# Side-chain changes in a nanobody designed against a Vibrio YdhG-like protein

The target is a YdhG-like domain-containing protein from Vibrio.

Target sequence: MQYDLDVRSDHKTLFLLIRRILIEDFKLLETRKQRITSYSTPNGGVCHMRTTKSGVDIGFLKGIHMIDTYNKLTGTGKVMRVLSIKDAELKIIIHYLSQAIKISTTTR

Starting nanobody, numbered sequentially along the chain: QVQLQESGGGLVQAGGSLRLSCTTSGRTPELRTLSWFRQAPGEEREFVGAIMWTMDLTDYADSVKGRFTISRDNAKNTFYLQMNSLKTEDTAVYYCAALTFPNLEGRDGVDYWGQGTQVTVSS

The predicted pose of the binder on its target:
Amino acid sequence: MQYDLDVRSDHKTLFLLIRRILIEDFKLLETRKQRITSYSTPNGGVCHMRTTKSGVDIGFLKGIHMIDTYNKLTGTGKVMRVLSIKDAELKIIIHYLSQAIKISTTTR
Amino acid sequence: QVQLQESGGGLVQAGGSLRLSCTTSGRTPELRTLSWFRQAPGEEREFVGAIMWTMDLTDYADSVKGRFTISRDNAKNTFYLQMNSLKTEDTAVYYCAALTFPNLEGRDGVDYWGQGTQVTVSS
Repeated sequence: MQYDLDVRSDHKTLFLLIRRILIEDFKLLETRKQRITSYSTPNGGVCHMRTTKSGVDIGFLKGIHMIDTYNKLTGTGKVMRVLSIKDAELKIIIHYLSQAIKISTTTR
Repeated sequence: QVQLQESGGGLVQAGGSLRLSCTTSGRTPELRTLSWFRQAPGEEREFVGAIMWTMDLTDYADSVKGRFTISRDNAKNTFYLQMNSLKTEDTAVYYCAALTFPNLEGRDGVDYWGQGTQVTVSS
């Protein structure tokens, strides 16, 4: 599973920090899939996360509705956007996570 | 039910310092953010700053950055607002607020409000 690669990555410390925030502070349910680890509420999926060579990527499933205040979202898909994180800029990470959860609650 | 009680308000001269306290009590859902707001007479309640419950991650309104600091003492279930270099425009009723959700950026999602404590900064 991708999770097994993530916890052995050079970026595992950053991955595990963000994972703790997702589970403990945002109360999301973790589902470990073959290619990605997903995070959801009972009402639906919010984001997924994996390590990359450069850091940690968080894919926001409804990312098109998010305000990209720090110009850090990428992606050209219809709905999903990606935040690529190289260090623990927690204020920025919380900014995007808070929006993603609010959007998921509102659009359900 | 969560109860929030502010204390430490009072009269202080411009340039002075004051420390506010916010004590949490009661049956808590899992709180995630404590925030401070203030309201001057005739004004809307404005965001001052916030701290996450589980870590020392803070953010502040531009008007108070560098002068105000939020901290906590988990053993006492108490959060503090240290106010330095006070100005007359800091005169307001100060409220603590609690959220069950991480949010360092203002009023959205406040679940519980305190009663408020008056801060008066004289010239």

All structures and outcomes here are computed predictions, not measurements, and real binding may differ.

## Mutant 1

In the binder's CDR3, threonine 100 changes to lysine and glycine 109 to tyrosine. Thr100 only grazes target Lys27, and Gly109 has no steady partner. The predicted effect is strongly positive, and this mutant becomes the parent sequence on which further changes are made.

Lys100 forms a backbone hydrogen bond to target Lys27, while Tyr109 rests against target Ser98 and Lys102. Elsewhere a few hydrogen bonds disappear, but binder Arg32 gains a salt bridge to target Asp25, and binder Met55 reaches target Asp25 and Ile94. Covering more surface probably helps, though neither change can be credited alone.

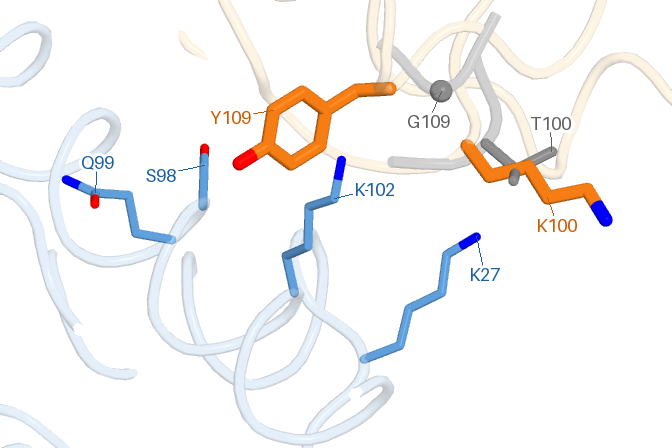
Threonine 100 to lysine and glycine 109 to tyrosine, with old side chains gray, new ones orange, and target Lys27, Ser98, Gln99 and Lys102 blue. Only one of the repeated predictions is pictured each time, with dashes for its possible hydrogen bonds; the text goes by what most predictions agree on, which may be fewer bonds.

## Mutant 2

Binder phenylalanine 101, which lies against target Phe26 and Lys27, changes to isoleucine. Predicted affinity rises, and the change enters the parent sequence.

The isoleucine touches Phe26, Ser98 and Ile101 of the target. A compact, branched side chain seems to fit this largely nonpolar patch better than a flat ring.

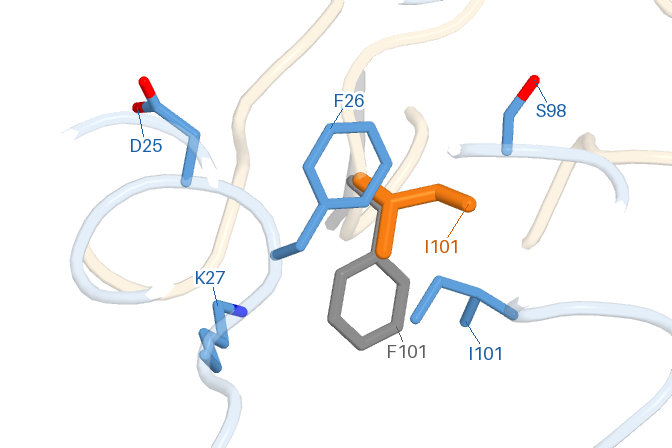
Phenylalanine 101 to isoleucine beside target Phe26, Lys27, Ser98 and Ile101.

## Mutant 3

Binder aspartate 59 and proline 102 both change to arginine. Asp59, in CDR2, forms a salt bridge with target Lys91, and Pro102, in CDR3, nestles against target Asp25, Phe26 and Ile94. The pair is predicted to be severely damaging and is discarded.

No reliable complex emerges, so new contacts cannot be assigned. Plausibly, Arg59 repels the target lysine, while Arg102 forces bulk and charge into a mostly hydrophobic site.

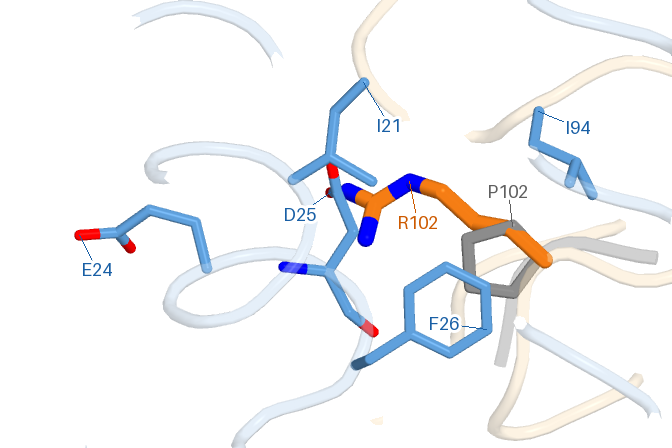
Proline 102 to arginine, overlaid on the parent's pose near target Asp25, Phe26 and Ile94.

## Mutant 4

The binder changes are methionine 55 to isoleucine, in CDR2, and proline 102 to tryptophan. Both original residues touch target Asp25 and Ile94, with Met55 also reaching target Ile21 and Pro102 target Phe26. The combination is expected to hurt greatly, and the parent sequence stands.

The binder cannot be placed with confidence. Tryptophan may be too large for the proline's space, and isoleucine lacks methionine's flexible reach.

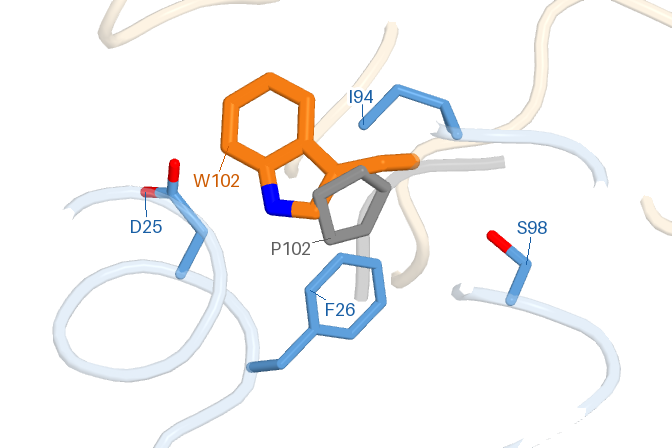
Proline 102 to tryptophan among target Asp25, Phe26, Ile94 and Ser98.

## Mutant 5

Binder proline 102, seated on target Asp25, Phe26 and Ile94, changes to serine alone. Predicted affinity falls steeply, so proline stays.

The binding arrangement is again uncertain. Because serine is small, crowding cannot be the whole explanation at this position. Proline probably supplies both a nonpolar surface and a backbone constraint that shapes CDR3.

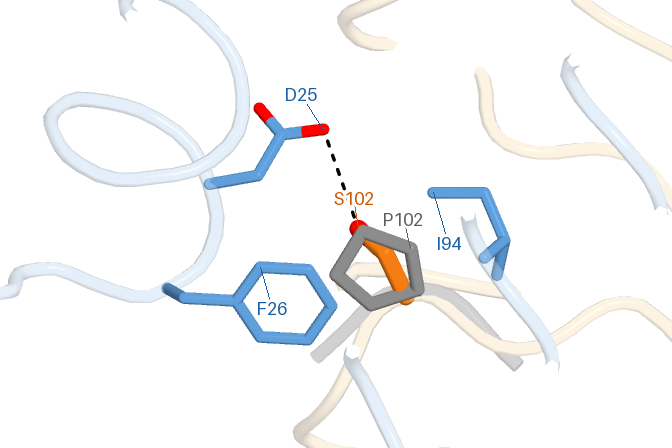
Proline 102 to serine beside target Asp25, Phe26 and Ile94.

## Mutant 6

Binder arginine 32 changes to aspartate in CDR1, and threonine 54 to tryptophan in CDR2. Arg32 pairs with target Asp25 and hydrogen bonds to the backbone of target Glu24, while Thr54 hydrogen bonds to the same Asp25. This mutant is far inferior by the score and is dropped.

It has no dependable predicted pose. Asp32 would bring negative charge to an acidic patch, and Trp54 would replace a small hydrogen-bonding group with a bulky ring. Either could be responsible.

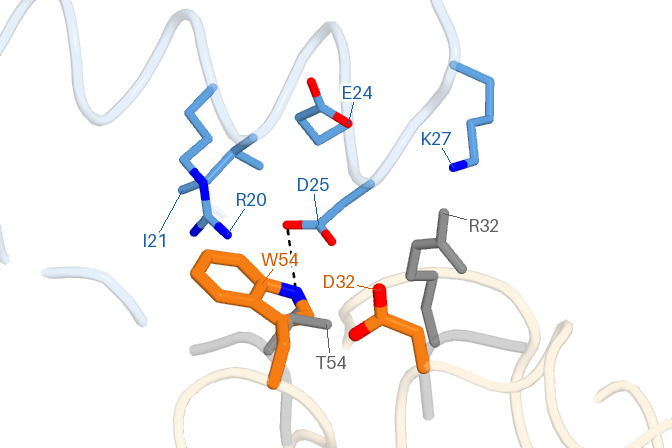
Arginine 32 to aspartate and threonine 54 to tryptophan near target Arg20, Glu24, Asp25 and Lys27.

## Mutant 7

Binder threonine 54 changes to arginine and lysine 100 to aspartate. Thr54 hydrogen bonds to target Asp25, and Lys100 has a backbone hydrogen bond to target Lys27. The predicted effect is negative, leaving the parent sequence unchanged.

Arg54 forms salt bridges with target Glu24 and Asp25, although it lies near the positive target Arg20. Asp100 keeps the backbone bond. These contacts do not readily explain the decline, but an added negative charge near the acidic patch may be costly.

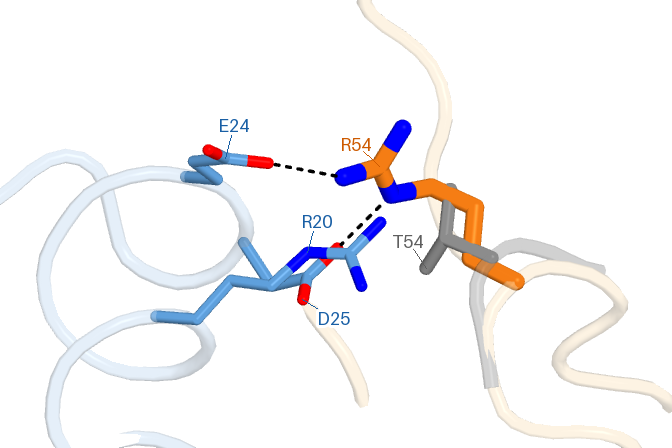
Threonine 54 to arginine beside target Arg20, Glu24 and Asp25.

## Mutant 8

Binder threonine 54 to arginine is now combined with asparagine 103 to serine, in CDR3. Thr54 hydrogen bonds to target Asp25, and Asn103 to target Ser98. The pair is predicted to be advantageous, and both changes join the parent sequence.

Arg54 again bridges target Glu24 and Asp25. Ser103 only brushes target Ile94 and Ser98, and binder Tyr109 gains contact with target Gln99. Comparison with mutant 7 suggests that Asp100 is harmful, Ser103 is helpful, or both. The arginine suits its acidic neighbors, but its own contribution is not isolated.

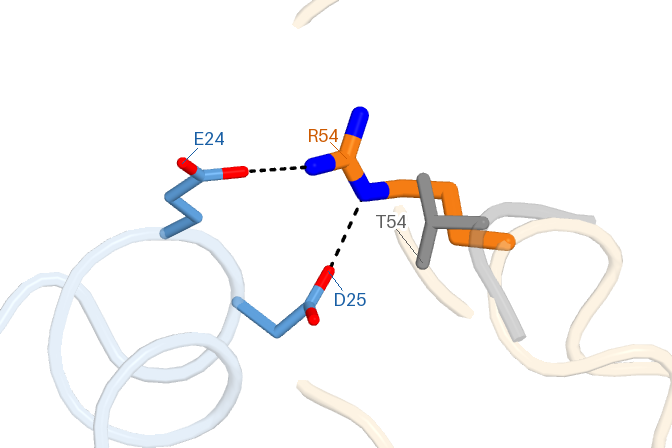
Threonine 54 to arginine with target Glu24 and Asp25.

## Mutant 9

In the binder's CDR3, serine 103 returns to asparagine and glutamate 105 changes to aspartate. Ser103 sits lightly by target Ile94 and Ser98, while Glu105 lies against target His95 and hydrogen bonds to it. Predicted affinity falls, and neither change is kept.

Asn103 recovers its hydrogen bond to target Ser98, but Asp105 has no lasting contact. Binder Ile101 also loses target Ser98, and binder Tyr109 loses target Gln99. Aspartate, one methylene shorter than glutamate, may reach the histidine less easily, though the asparagine could share the cost.

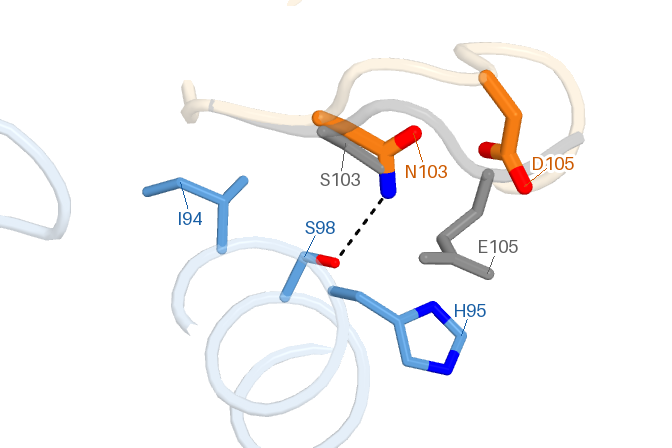
Serine 103 to asparagine and glutamate 105 to aspartate near target Ile94, His95 and Ser98.

## Mutant 10

Binder arginine 32 changes to serine, and leucine 104, in CDR3, to arginine. Arg32 engages target Glu24 and Asp25, and Leu104 leans on target Lys91. The predicted effect is strongly negative, so the parent sequence is retained.

No trustworthy placement is found. Serine presumably cannot replace the salt bridge, and Arg104 would put a positive charge beside the target lysine.

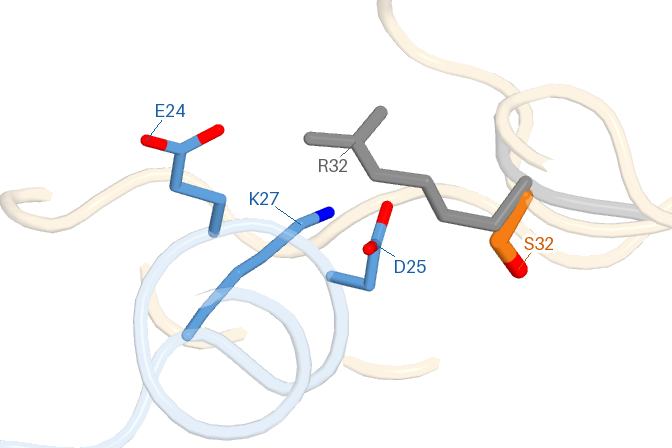
Arginine 32 to serine, overlaid on the parent's pose near target Glu24, Asp25 and Lys27.

## Mutant 11

The binder changes are arginine 32 to asparagine and isoleucine 101 to tyrosine. The arginine holds target Glu24 and Asp25, and the isoleucine meets target Phe26, Ser98 and Ile101. The mutant is inferior by the score and is set aside.

Asn32 scarcely reaches target Asp25. Tyr101 keeps target Phe26 and Ile101 but loses Ser98. The backbone bonds from binder Glu30 and Lys100 to target Lys27 also vanish, suggesting that this edge of the interface loosens.

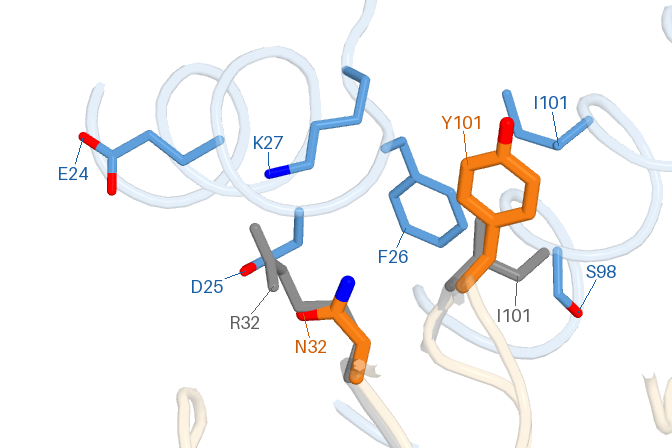
Arginine 32 to asparagine and isoleucine 101 to tyrosine with target Glu24, Asp25, Phe26, Lys27, Ser98 and Ile101.

## Mutant 12

Binder arginine 54 changes to proline and serine 103 to tyrosine. Arg54 pairs with target Glu24 and Asp25, while Ser103 skims target Ile94 and Ser98. These changes are expected to hurt badly and are not adopted.

The prediction settles on no clear complex. Proline cannot form the salt bridges and may distort CDR2, while tyrosine may lack room against the target helix.

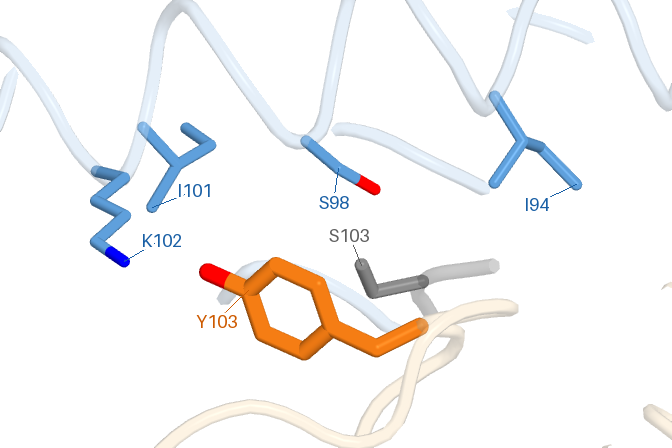
Serine 103 to tyrosine near target Ile94, Ser98, Ile101 and Lys102.

## Mutant 13

Binder glutamate 105 and tyrosine 109 both change to aspartate. Glu105 contacts target His95, and Tyr109 covers target Ser98, Gln99 and Lys102. Predicted affinity falls sharply, and the parent sequence remains.

Asp105 hydrogen bonds to target His95 without packing against it, and Asp109 has no stable partner. Binder Arg32 loses its salt bridge, and binder Met55 leaves target Asp25 and Ile94, reversing gains seen in mutant 1. The tyrosine's broad surface may help seat the whole binder.

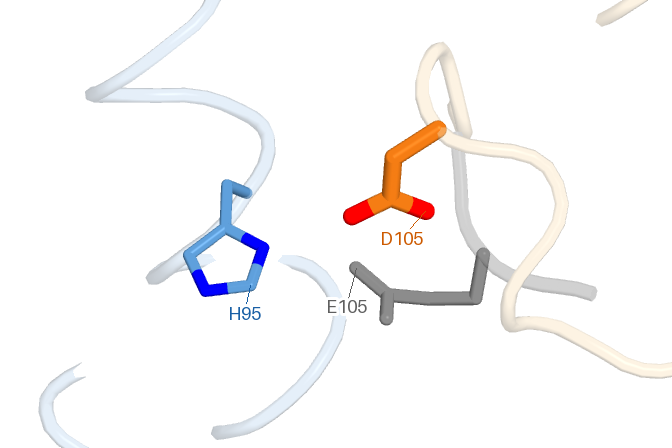
Glutamate 105 to aspartate at target His95, with the parent overlaid on the mutant's pose.

## Mutant 14

Binder methionine 55 changes to tyrosine, together with tyrosine 109 to aspartate. Met55 touches target Ile21, Asp25 and Ile94, and Tyr109 spans target Ser98, Gln99 and Lys102. Predicted to be highly damaging, the pair is rejected.

Tyr55 hydrogen bonds to target Asp25 and trades target Ile94 for Leu90. Asp109 hardly meets target Lys102, and both backbone bonds to target Lys27 are lost. An opposite charge near a lysine appears to be a poor substitute for a ring lying along it, although Tyr55 may also contribute.

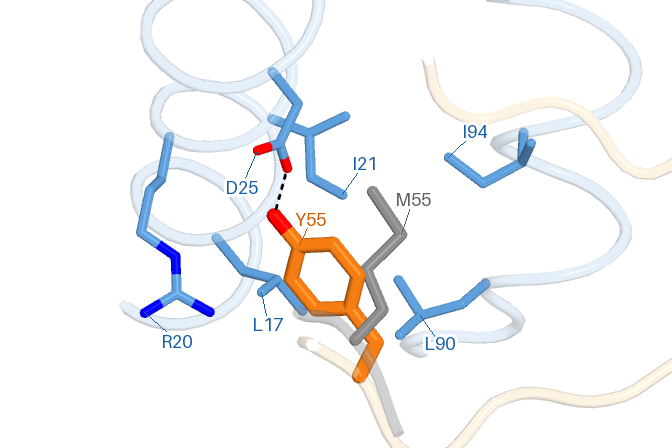
Methionine 55 to tyrosine among target Ile21, Asp25, Leu90 and Ile94.

## Mutant 15

Binder leucine 57, in CDR2, changes to isoleucine, and isoleucine 101 to tryptophan. The former touches target Leu90, and the latter target Phe26, Ser98 and Ile101. By the score this mutant is far inferior, and it goes no further.

Ile57 adds contacts with target Lys91 and Ile94, but Trp101 loses target Ser98. The salt bridge of binder Arg32 disappears, along with part of binder Met55's packing. The large ring may displace the binder, consistent with the preference for isoleucine over phenylalanine in mutant 2.

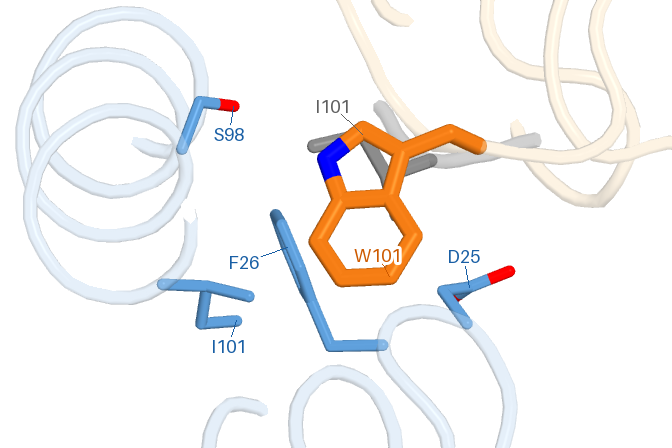
Isoleucine 101 to tryptophan beside target Asp25, Phe26, Ser98 and Ile101.

## Mutant 16

Binder lysine 100 changes to arginine and glutamate 105 to aspartate. Lys100 makes a backbone bond to target Lys27, and Glu105 engages target His95. The predicted effect is strongly negative, and both original residues stay.

Arg100 makes only glancing contact with target Asp25 and Lys27. Asp105 keeps the hydrogen bond to target His95 but not the packing. Binder Met55 loses target Asp25 and Ile94, and binder Ile101 loses target Phe26. Since both charges are preserved, side-chain length and shape probably matter at one or both positions.

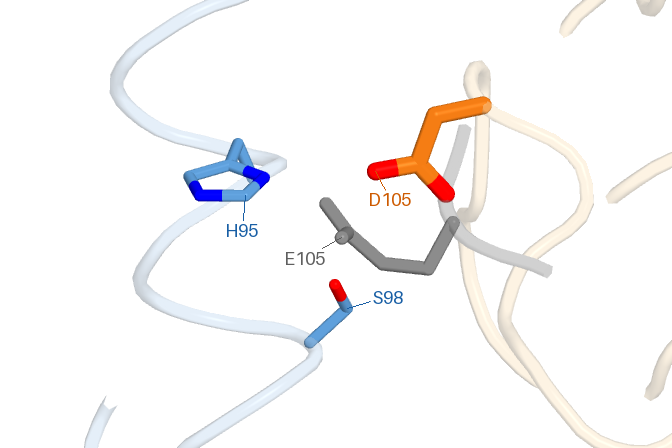
Glutamate 105 to aspartate near target His95 and Ser98.

## Mutant 17

Binder isoleucine 101 returns to phenylalanine, and glutamate 105 changes to serine. The isoleucine contacts target Phe26, Ser98 and Ile101, and the glutamate target His95. Predicted affinity falls by a wide margin, so the parent sequence holds.

Phe101 retains the isoleucine's partners and adds target Lys102, whereas Ser105 makes no consistent contact. Once more, binder Arg32 loses its salt bridge and binder Met55 some of its packing. Losing the histidine contact likely compounds a less favorable fit at binder position 101.

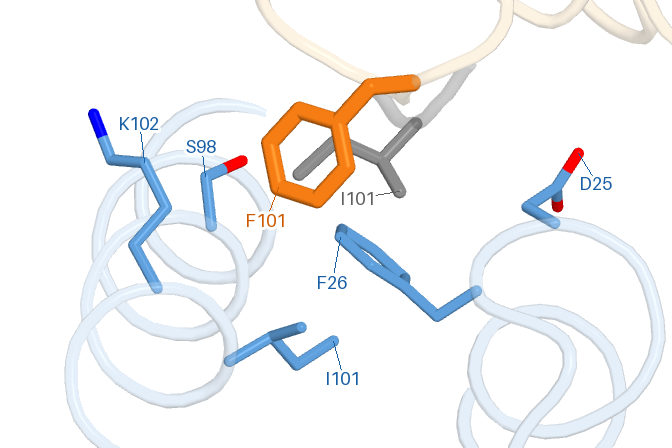
Isoleucine 101 to phenylalanine with target Phe26, Ser98, Ile101 and Lys102.

## Mutant 18

Binder proline 102, lying against target Asp25, Phe26 and Ile94, changes to asparagine. This single change is expected to hurt severely and is discarded.

No well-defined complex is predicted. As with serine, a polar and more flexible residue seems unable to replace the rigid, nonpolar ring.

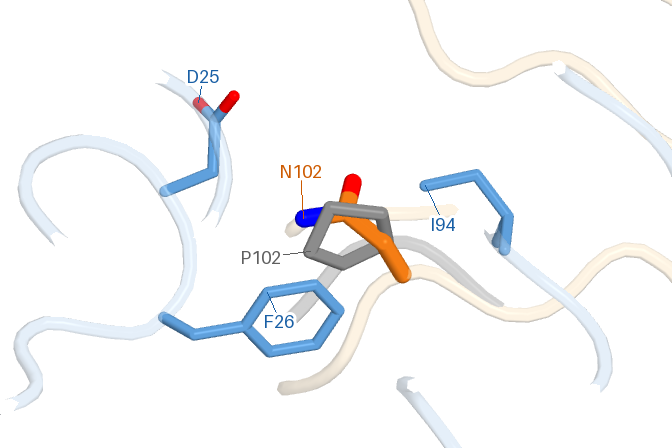
Proline 102 to asparagine beside target Asp25, Phe26 and Ile94.

## Mutant 19

Binder arginine 32 changes to tyrosine. Arg32 forms a salt bridge with target Asp25 and a hydrogen bond to the backbone of target Glu24, close to the positive target Lys27. The change is predicted to be very damaging, and arginine is retained.

Tyr32 finds no steady partner, and binder Glu30 and Lys100 lose their backbone bonds to target Lys27. This isolated change suggests that Arg32 anchors the surrounding interface, outweighing any repulsion from the lysine.

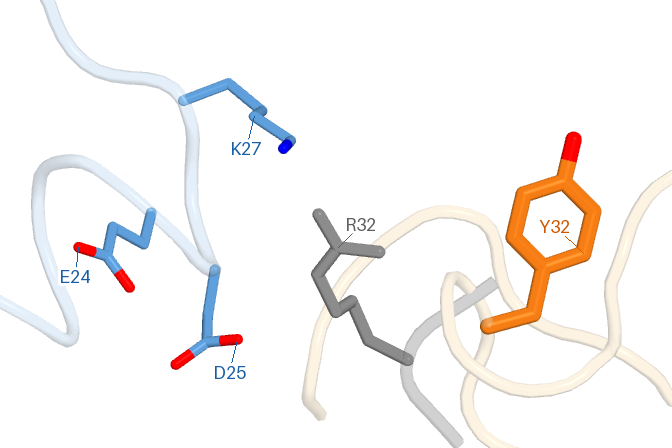
Arginine 32 to tyrosine near target Glu24, Asp25 and Lys27.

## The final design and what the target favors

The best design is mutant 8, far superior by the score to the starting nanobody. It carries threonine 54 to arginine, threonine 100 to lysine, phenylalanine 101 to isoleucine, asparagine 103 to serine and glycine 109 to tyrosine, and its interface is predicted with confidence.

Final sequence: QVQLQESGGGLVQAGGSLRLSCTTSGRTPELRTLSWFRQAPGEEREFVGAIMWRMDLTDYADSVKGRFTISRDNAKNTFYLQMNSLKTEDTAVYYCAALKIPSLEGRDYVDYWGQGTQVTVSS

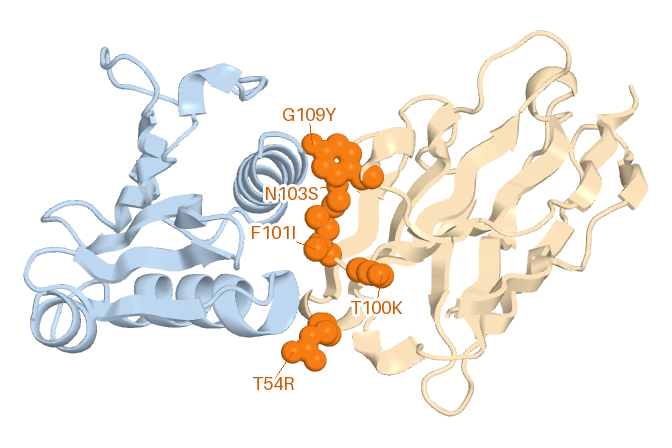
The final complex, with the target pale blue, the binder pale orange, and side chains that differ from the start as orange spheres.

The predictions favor a binder that covers the target's hydrophobic Ile21, Phe26, Ile94 and Ile101 with modestly sized nonpolar side chains and offers positive charge to target Glu24 and Asp25. Single changes give the firmest support to three binder residues: arginine at 32, a compact isoleucine at 101 and a rigid proline at 102.

Paired changes, which are less conclusive, favor a binder with arginine at 54, methionine at 55, lysine at 100 and a small serine at 103. They also favor a full-length glutamate at 105 against target His95, and tyrosine at 109 across target Ser98, Gln99 and Lys102. Binder Asp59 and Leu104 complement the charge and the aliphatic stem of target Lys91.

The predictions disfavor replacing binder Arg32 or Pro102 and placing aromatic rings at 101. More tentatively, they disfavor aspartate at 100 or 109, a shorter side chain at 105, and positive charge facing target Lys91.